# A nanobody against a DUF3471 domain-containing protein

The binder covers a largely hydrophobic surface on its target, a DUF3471 domain-containing protein from Brevibacillus choshinensis. Strands supply aromatic rings and a leucine, while loops add more nonpolar side chains and some polar ones, including an asparagine and a glutamate.

Target sequence: MSVTGVYEHQCYGTITISYIDGQLSMRYNGLVFVLKPMADSRFLATLDESYTLQFPISFQTNHEGMIVSLSAPFEPGEGAKPLVFTRKEMNSLPKWSDGHDG

Starting nanobody: QVQLVESGGGLVQAGDSLTLSCAASGRTSSIKAMGWFRQHPGKEREFVASIRSSDGSTYYADSVKGRFTISRDDVKNMVYLQMNSLKPEDTAVYYCAAAAILLPYSRASSYLYWGQGTQVTVSS

Structure prediction before any mutation:
């Protein structure tokens, strides 16, 4: 299942996951992060320009194996749960396209 | 994209108060949090205080709780650090920092933009 799409949080805005020049990327708050797979099925987001800003993200699937959300560690404080951004249905991959699943 | 300029540092005596200011310019709407860090001679920068843009929540290092207060002026794009009951241990270069992404507030690596620093010296 492709992870590309638009993910929203009511208070923290919108994350867009797309390919930019063949590279899986995350756009958020006017910044573009390169996404690389991690050994534990998460992705490491890295700000290409500085290499100083990095954080892991993960995608969540429903019982049908479709990606429905992503989690990011955007909440400060110890013990805080990751913020969950919900995938917008209108930006989901069309079901006709190829059944492309990860 | 965001520039930060600190001011208000100086030489004071133990027990004095001092207010640091940080002026933000450029793409300030992208700022999600602002904070103050300080660097003692020969040491890494350490967290002092931060304020979240969305709701004004504030956070402090234990060493400054009750003595320092962070505040902001959204109209002027200013952040302030009021430092009361200053101690010689507070002597450091103080840096203003801004986060474009809300990551752990006490880590310097969470902040993308930094000022030049302003020296605070507290004599005995």
């Amino acid at each position: 299942m492709s992870v590309t799409g638009v993910y929203e949080h009511q208070c923290y805005g919108t994350i867009t996951i797309s390919y930019i020049d063949g590279q899986l990327s995350m756009r958020y708050n006017g910044l573009v992060f390169v996404l690389k797979p991690m050994a534990d099925s998460r992705f490491l987001a890295t700000l290409d320009e500085s290499y100083t800003l990095q954080f892991p993200i993960s995608f969540q699937t429903n019982h049908e194996g479709m990606i429905v959300s992503l989690s990011a560690p955007f909440e400060p404080g110890e013990g805080a749960k990751p913020l969950v951004f919900t995938r917008k249905e209108m930006n989901s991959l069309p079901k006709w396209s190829d059944g492309h699943d990860g | 994209q965001v520039q930060l300029v600190e001011s208000g540092g100086g030489l004071v005596q133990a027990g004095d108060s001092l207010t640091l200011s940080c002026a933000a310019s450029g793409r300030t709407s992208s700022i999600k949090a602002m904070g103050w860090f300080r660097q003692h001679p020969g040491k890494e920068r350490e967290f002092v205080a931060s304020i979240r843009s969305s709701d004004g929540s504030t956070y402090y290092a234990d060493s400054v709780k009750g003595r320092f207060t962070i505040s902001r002026d959204d109209v002027k794009n200013m952040v302030y650090l009021q430092m009361n009951s200053l101690k010689p241990e507070d002597t450091a270069v103080y840096y203003c920092a801004a986060a474009a992404i809300l990551l752990p507030y006490s880590r310097a690596s969470s902040y993308l933009y930094w000022g030049q620093g302003t020296q605070v010296t507290v004599s005995s």

All structures and binding outcomes here are predictions from modeled complexes, and none is measured. Residues are numbered sequentially along each chain, without an antibody numbering scheme.

At the start, the binder's third binding loop, CDR3, lays Ile101, Leu102, Leu103 and Leu112 against the hydrophobic surface. Binder residues Arg27, Ser30, Lys32 and Ala100 gather around target Asn29, and Arg52 in CDR2 forms a salt bridge with target Glu75. Each design makes one substitution in the parent, meaning the best design so far.

## Design 1: Ile101Leu

Does Ile101Leu leave the nanobody binding better or worse than the parent?

Prediction: Worse. In the parent, Ile101 nestles among target Tyr28, Leu31, Phe33, Phe55 and Phe74. With leucine, the binder has no reliable modeled position. The two side chains are equal in size and similarly hydrophobic, so this aromatic cluster probably distinguishes them by where they branch. Isoleucine stays.

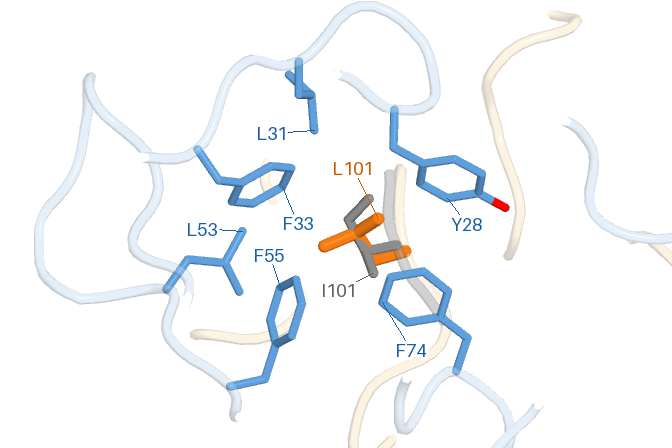
Ile101Leu, with the old side chain gray, the new one orange and target residues, including Tyr28, Phe33 and Phe55, blue. Only one of the repeated predictions is pictured each time, with dashes for its possible hydrogen bonds; some don't hold up in repeat predictions, and the text doesn't count them.

## Design 2: Lys32Leu

Does Lys32Leu compromise binding relative to the parent?

Prediction: No, it is expected to match the parent. Lys32 in CDR1 rests against target Asn29, whereas leucine only grazes Tyr28 and Asn29. Neither the lysine's charge nor its packing seems to contribute much. With no gain, the parent is unchanged.

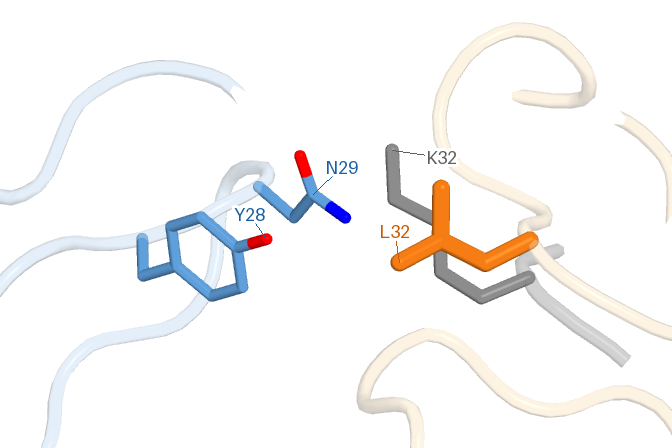
Lys32Leu beside target Tyr28 and Asn29.

## Design 3: Leu112Asp

Is Leu112Asp worth making?

Prediction: Probably not; binding is predicted to fall sharply. Leu112 in CDR3 lies against target Leu31 and Leu47, and the aspartate design cannot be placed with confidence. A carboxylate gives up water at a high cost, which these nonpolar neighbors are unlikely to repay. Leucine is retained.

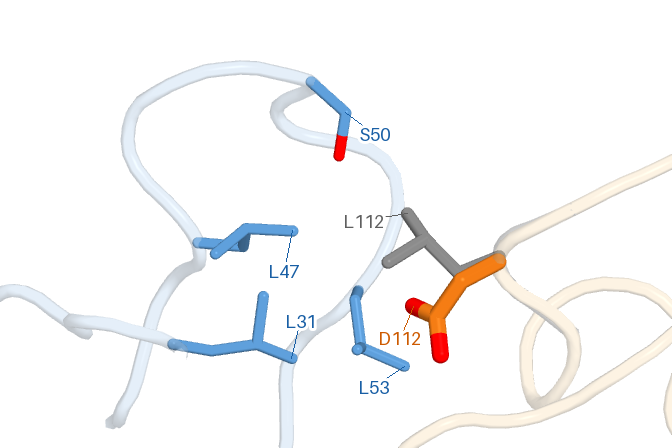
Leu112Asp laid onto the parent's pose, near target Leu31, Leu47 and Leu53.

## Design 4: Leu102Arg

Is binding better or worse with Leu102Arg?

Prediction: Much worse. The parent's Leu102 contacts the rings of target Tyr12 and Phe74. Arginine yields no dependable complex, perhaps because a long, positively charged side chain is hard to accommodate beside those rings. The substitution is dropped.

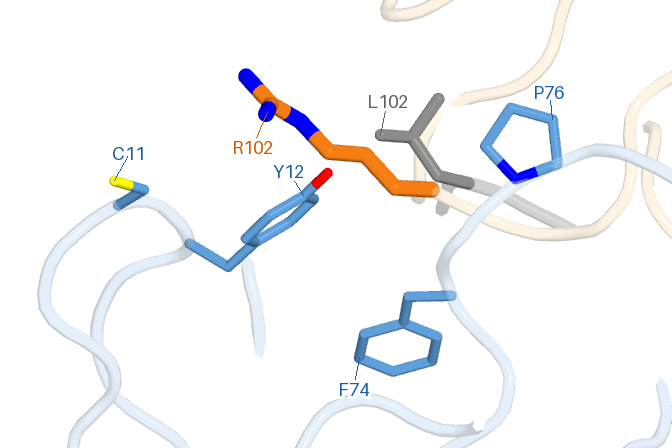
Leu102Arg with target Tyr12, Phe74 and Pro76.

## Design 5: Leu103Glu

Does Leu103Glu weaken binding?

Prediction: Yes, a large loss is expected. Leu103 in CDR3 covers target Phe55, Pro73 and Phe74, and with glutamate the binding arrangement becomes uncertain. The likely problem is a charge facing side chains that cannot pair with it. The parent stands.

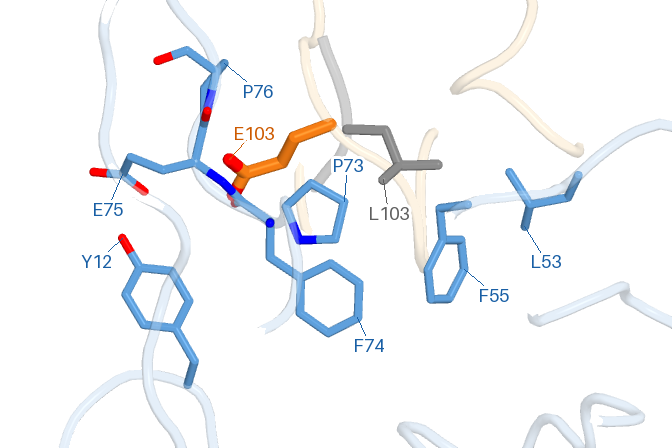
Leu103Glu laid onto the parent's pose, near target Phe55, Pro73 and Phe74.

## Design 6: Pro104Val

Is there anything to gain from Pro104Val?

Prediction: Not for binding; little change is expected. Pro104 in CDR3 only brushes target Pro76, and valine makes no lasting contact. The proline ring appears dispensable at this edge of the interface, but valine offers no advantage and is not adopted.

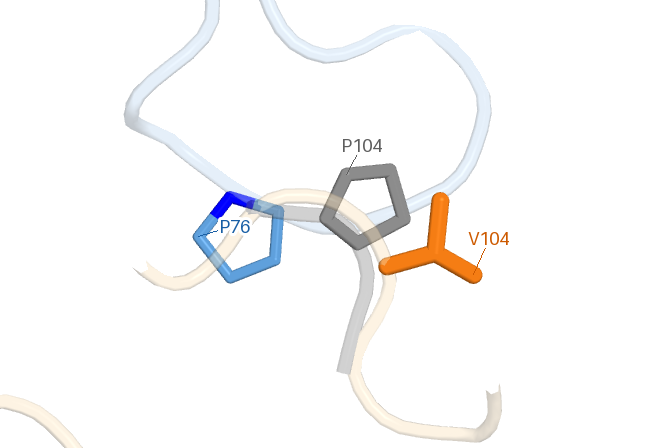
Pro104Val beside target Pro76.

## Design 7: Ala100Gly

Does Ala100Gly make for better or worse binding than the parent?

Prediction: Worse. Ala100 in CDR3 hydrogen-bonds through its backbone to target Asn29. Glycine has the same backbone groups, yet its design finds no well-defined placement. Its added flexibility may loosen the loop just ahead of binder Ile101. The parent keeps alanine.

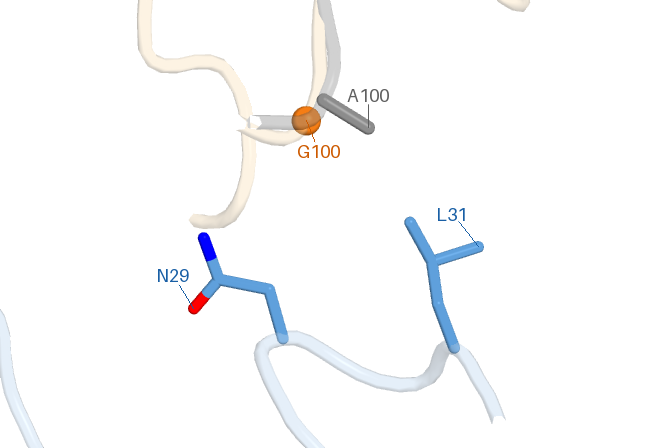
Ala100Gly near target Asn29 and Leu31.

## Design 8: Ile101Met

Does Ile101Met compromise binding?

Prediction: Yes, predicted binding falls steeply. Isoleucine's fit against target Leu31 and the aromatic cluster gives way to a complex too uncertain to interpret. Methionine is nonpolar, but longer, unbranched and more flexible. Together with Ile101Leu, this suggests that the site needs isoleucine's shape as well as its hydrophobicity, and Ile101 remains.

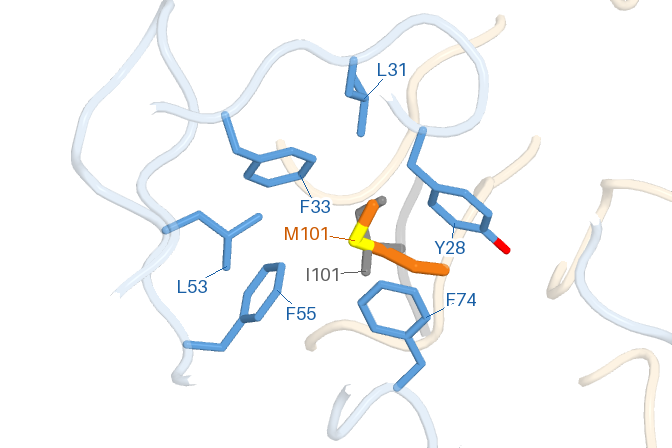
Ile101Met among target Tyr28, Leu31, Phe33, Phe55 and Phe74.

## Design 9: Tyr105Ser

Would Tyr105Ser be worthwhile?

Prediction: Not for binding, which is expected to stay about level. Tyr105 in CDR3 skims target Pro76 and Gly77, while serine has no consistent partner. The large ring apparently adds little in this parent, which continues unchanged.

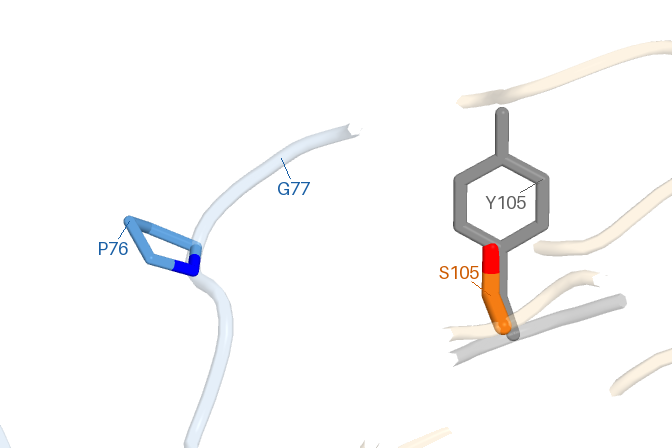
Tyr105Ser near target Pro76 and Gly77.

## Design 10: Ser30Gln

Does Ser30Gln leave the nanobody binding better or worse?

Prediction: Much better. Ser30 in CDR1 hydrogen-bonds to target Asn29 through its own backbone. Glutamine keeps that bond, adds a side-chain bond to the backbone of Asn29 and leans on target Leu31. Its longer reach plausibly brings a polar group to a partner that serine misses. Elsewhere, binder Tyr105 gains a hydrogen bond to target Glu78. This design becomes the parent.

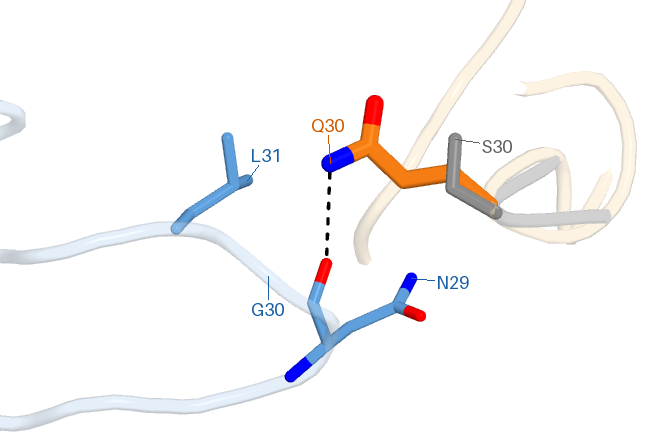
Ser30Gln with target Asn29, Gly30 and Leu31.

## Design 11: Ala100Thr

Does Ala100Thr weaken binding relative to the new parent?

Prediction: Yes, a severe loss is expected. Alanine's backbone bonds to target Asn29, but the threonine design has no trustworthy pose in which to check that bond. Threonine branches next to the backbone and carries a hydroxyl, either of which might disturb the loop here. It is set aside.

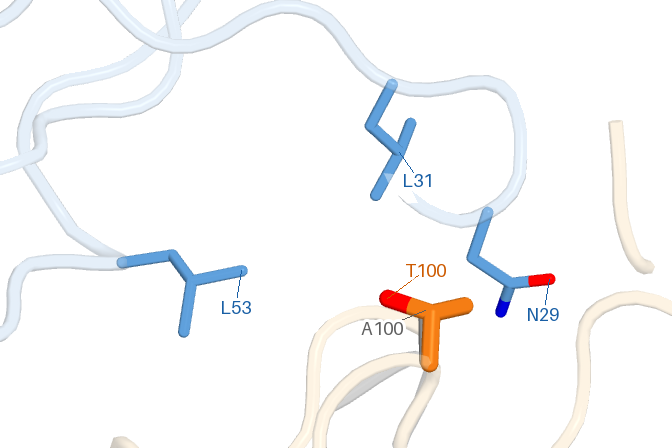
Ala100Thr near target Asn29, Leu31 and Leu53.

## Design 12: Leu102Asn

Is Leu102Asn worth making?

Prediction: Not for binding; it is modeled as about equal. In this parent, Leu102 touches target Tyr12 and Pro76 and shares a backbone-to-backbone hydrogen bond with Glu75. Asparagine rests on target Phe74 instead. Binder Ile101 gains contact with target Phe55, while binder Arg52, Leu103 and Tyr105 lose their links to target Pro76, Phe74 and Glu78, respectively.

Position 102 thus tolerates a compact, neutral polar residue, suggesting that arginine's trouble is length or charge. The parent keeps leucine.

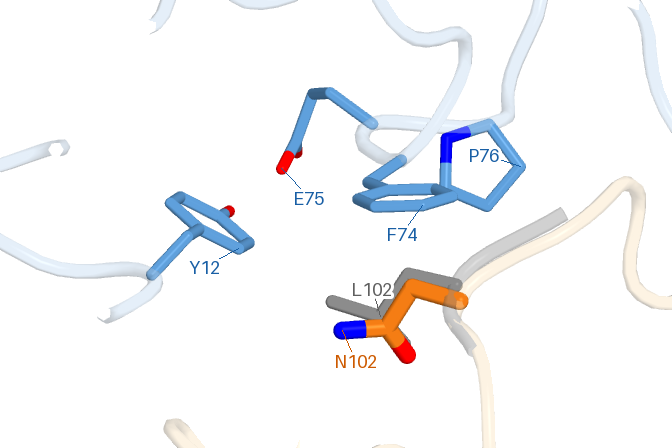
Leu102Asn with target Tyr12, Phe74, Glu75 and Pro76.

## Design 13: Leu112Phe

Is binding better or worse with Leu112Phe?

Prediction: Far worse. Leu112 now sits against target Leu31, Leu47 and Leu53, and phenylalanine leaves the binder without a convincing placement. A broad, rigid ring may fit poorly among these leucines. Since aspartate also fares badly, both shape and nonpolar character seem to matter. Leu112 stays.

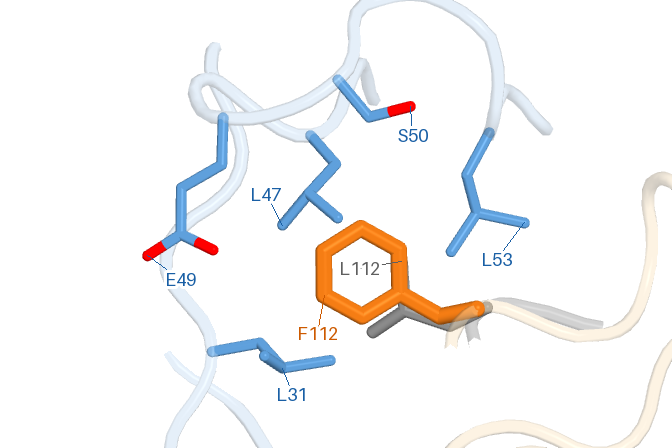
Leu112Phe near target Leu31, Leu47 and Leu53.

## Design 14: Leu103His

Does Leu103His compromise binding?

Prediction: Yes, computed binding is much weaker. Leucine still covers target Phe55, Pro73 and Phe74, whereas histidine's contacts cannot be assigned reliably. Histidine need not be charged, so this result and Leu103Glu together suggest that the patch disfavors polar side chains more generally. The parent is retained.

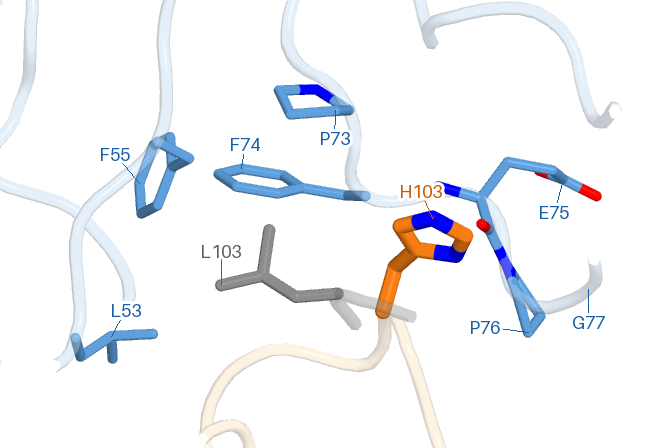
Leu103His beside target Phe55, Pro73 and Phe74.

## Design 15: Ala100Arg

Is there anything to gain from Ala100Arg?

Prediction: Probably not; a large drop in binding is expected. Alanine holds its backbone close to target Asn29, and no clear binding arrangement emerges with arginine. A long, charged side chain is probably ill suited to this border of the hydrophobic surface. Arginine is not carried forward.

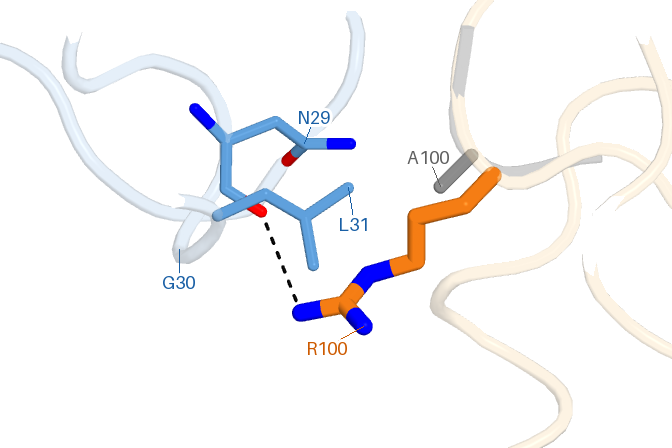
Ala100Arg near target Asn29, Gly30 and Leu31.

## Design 16: Ala100Leu

Does Ala100Leu make for better or worse binding than the parent?

Prediction: Worse. Leucine preserves the backbone bond to target Asn29 and adds packing against Leu31, while binder Gln30 settles against Asn29. However, binder Arg52 loses contact with target Pro76, and binder Leu102 loses both its contact with target Tyr12 and its backbone bond to Glu75. The extra bulk may shift the loop, though the contacts alone do not establish the cause. The parent stands.

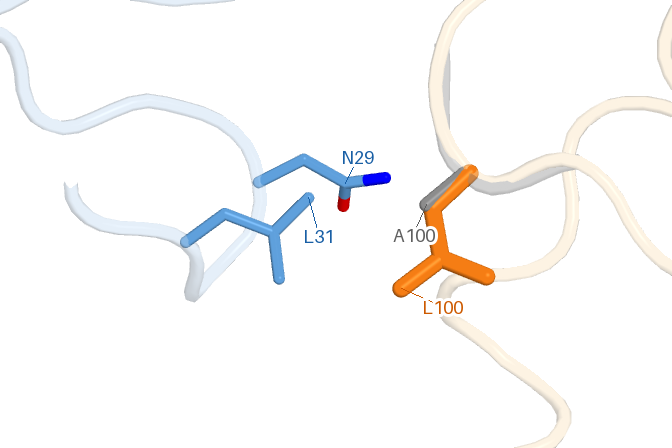
Ala100Leu beside target Asn29 and Leu31.

## Design 17: Pro104Ser

Does Pro104Ser weaken binding?

Prediction: No, an improvement is expected. Pro104 only grazes target Glu75 in this parent, and serine touches target Pro76 just as lightly. Binder Gln30, Arg52 and Leu102 gain and lose the same contacts as with Ala100Leu, which has the opposite outcome, so the contacts do not explain the gain. A small polar residue may simply suit this edge of the loop better than proline or valine. The design with Gln30 and Ser104 becomes the parent.

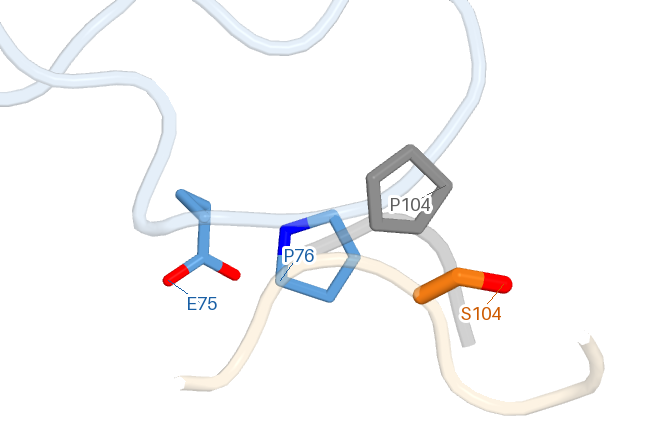
Pro104Ser near target Glu75 and Pro76.

## Design 18: Ala100Pro

Would Ala100Pro be worthwhile?

Prediction: Probably, yes; a gain in binding is predicted. Proline keeps alanine's backbone bond to target Asn29 and sets its ring against Leu31 and Leu53. Binder Ile101 trades contact with target Leu31 for Phe55. Target Leu53 also gains packing from binder Leu103 and a backbone-to-backbone hydrogen bond with binder Ser109.

Leucine at position 100 also reaches Leu31, in an earlier parent, so added packing is unlikely to be the whole explanation. Proline's compact ring may hold the loop in a favorable shape that glycine, threonine, arginine and leucine do not support. The substitution is kept.

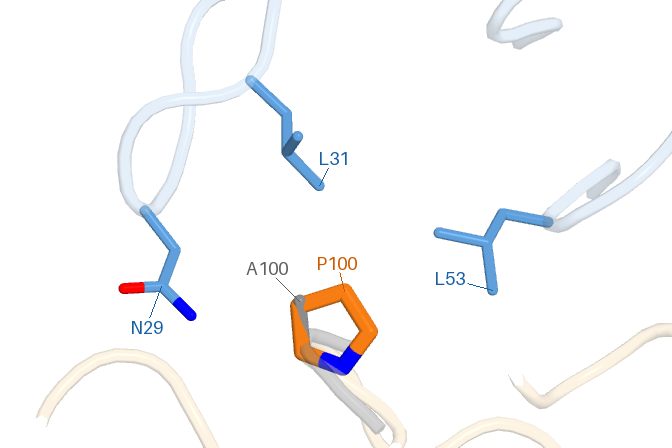
Ala100Pro with target Asn29, Leu31 and Leu53.

## Ser30Gln/Ala100Pro/Pro104Ser

The best design overall carries Ser30Gln/Ala100Pro/Pro104Ser. It is predicted to bind far better than the starting nanobody, and its interface is modeled with confidence.

Final sequence: QVQLVESGGGLVQAGDSLTLSCAASGRTSQIKAMGWFRQHPGKEREFVASIRSSDGSTYYADSVKGRFTISRDDVKNMVYLQMNSLKPEDTAVYYCAAAPILLSYSRASSYLYWGQGTQVTVSS

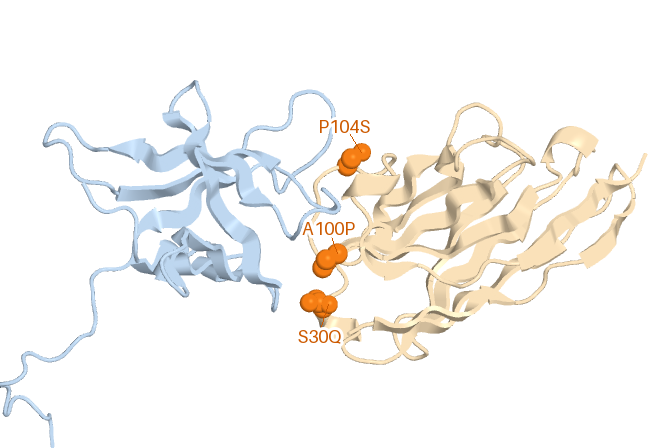
The whole final complex, with the target pale blue, the binder pale orange and the side chains of Ser30Gln/Ala100Pro/Pro104Ser as orange spheres.

## What this target wants from a binder

The predictions favor a closely fitted aliphatic core in CDR3. Binder Ile101 meets target Tyr28, Phe33, Leu53, Phe55 and Phe74; binder Leu103 covers target Leu53, Phe55, Pro73 and Phe74; and binder Leu112 joins target Leu31, Leu47 and Leu53.

Beside that core, they favor glutamine at binder position 30, which reaches the backbone of target Asn29, and proline at 100, which combines a backbone bond to Asn29 with compact packing. Serine is favored at 104 despite making little contact. Binder Arg52 pairs with target Glu75 and hydrogen-bonds to Tyr12, though no substitution tests its importance. Binder positions 32 and 105 each tolerate the one replacement tried, and 102 accepts asparagine.

The predictions argue against charged or polar residues at 103, aspartate or phenylalanine at 112, arginine at 102, and glycine, threonine, arginine or leucine at 100. At 101, even leucine and methionine lower predicted binding, so a hydrophobic side chain on this surface appears to need a matching shape as well.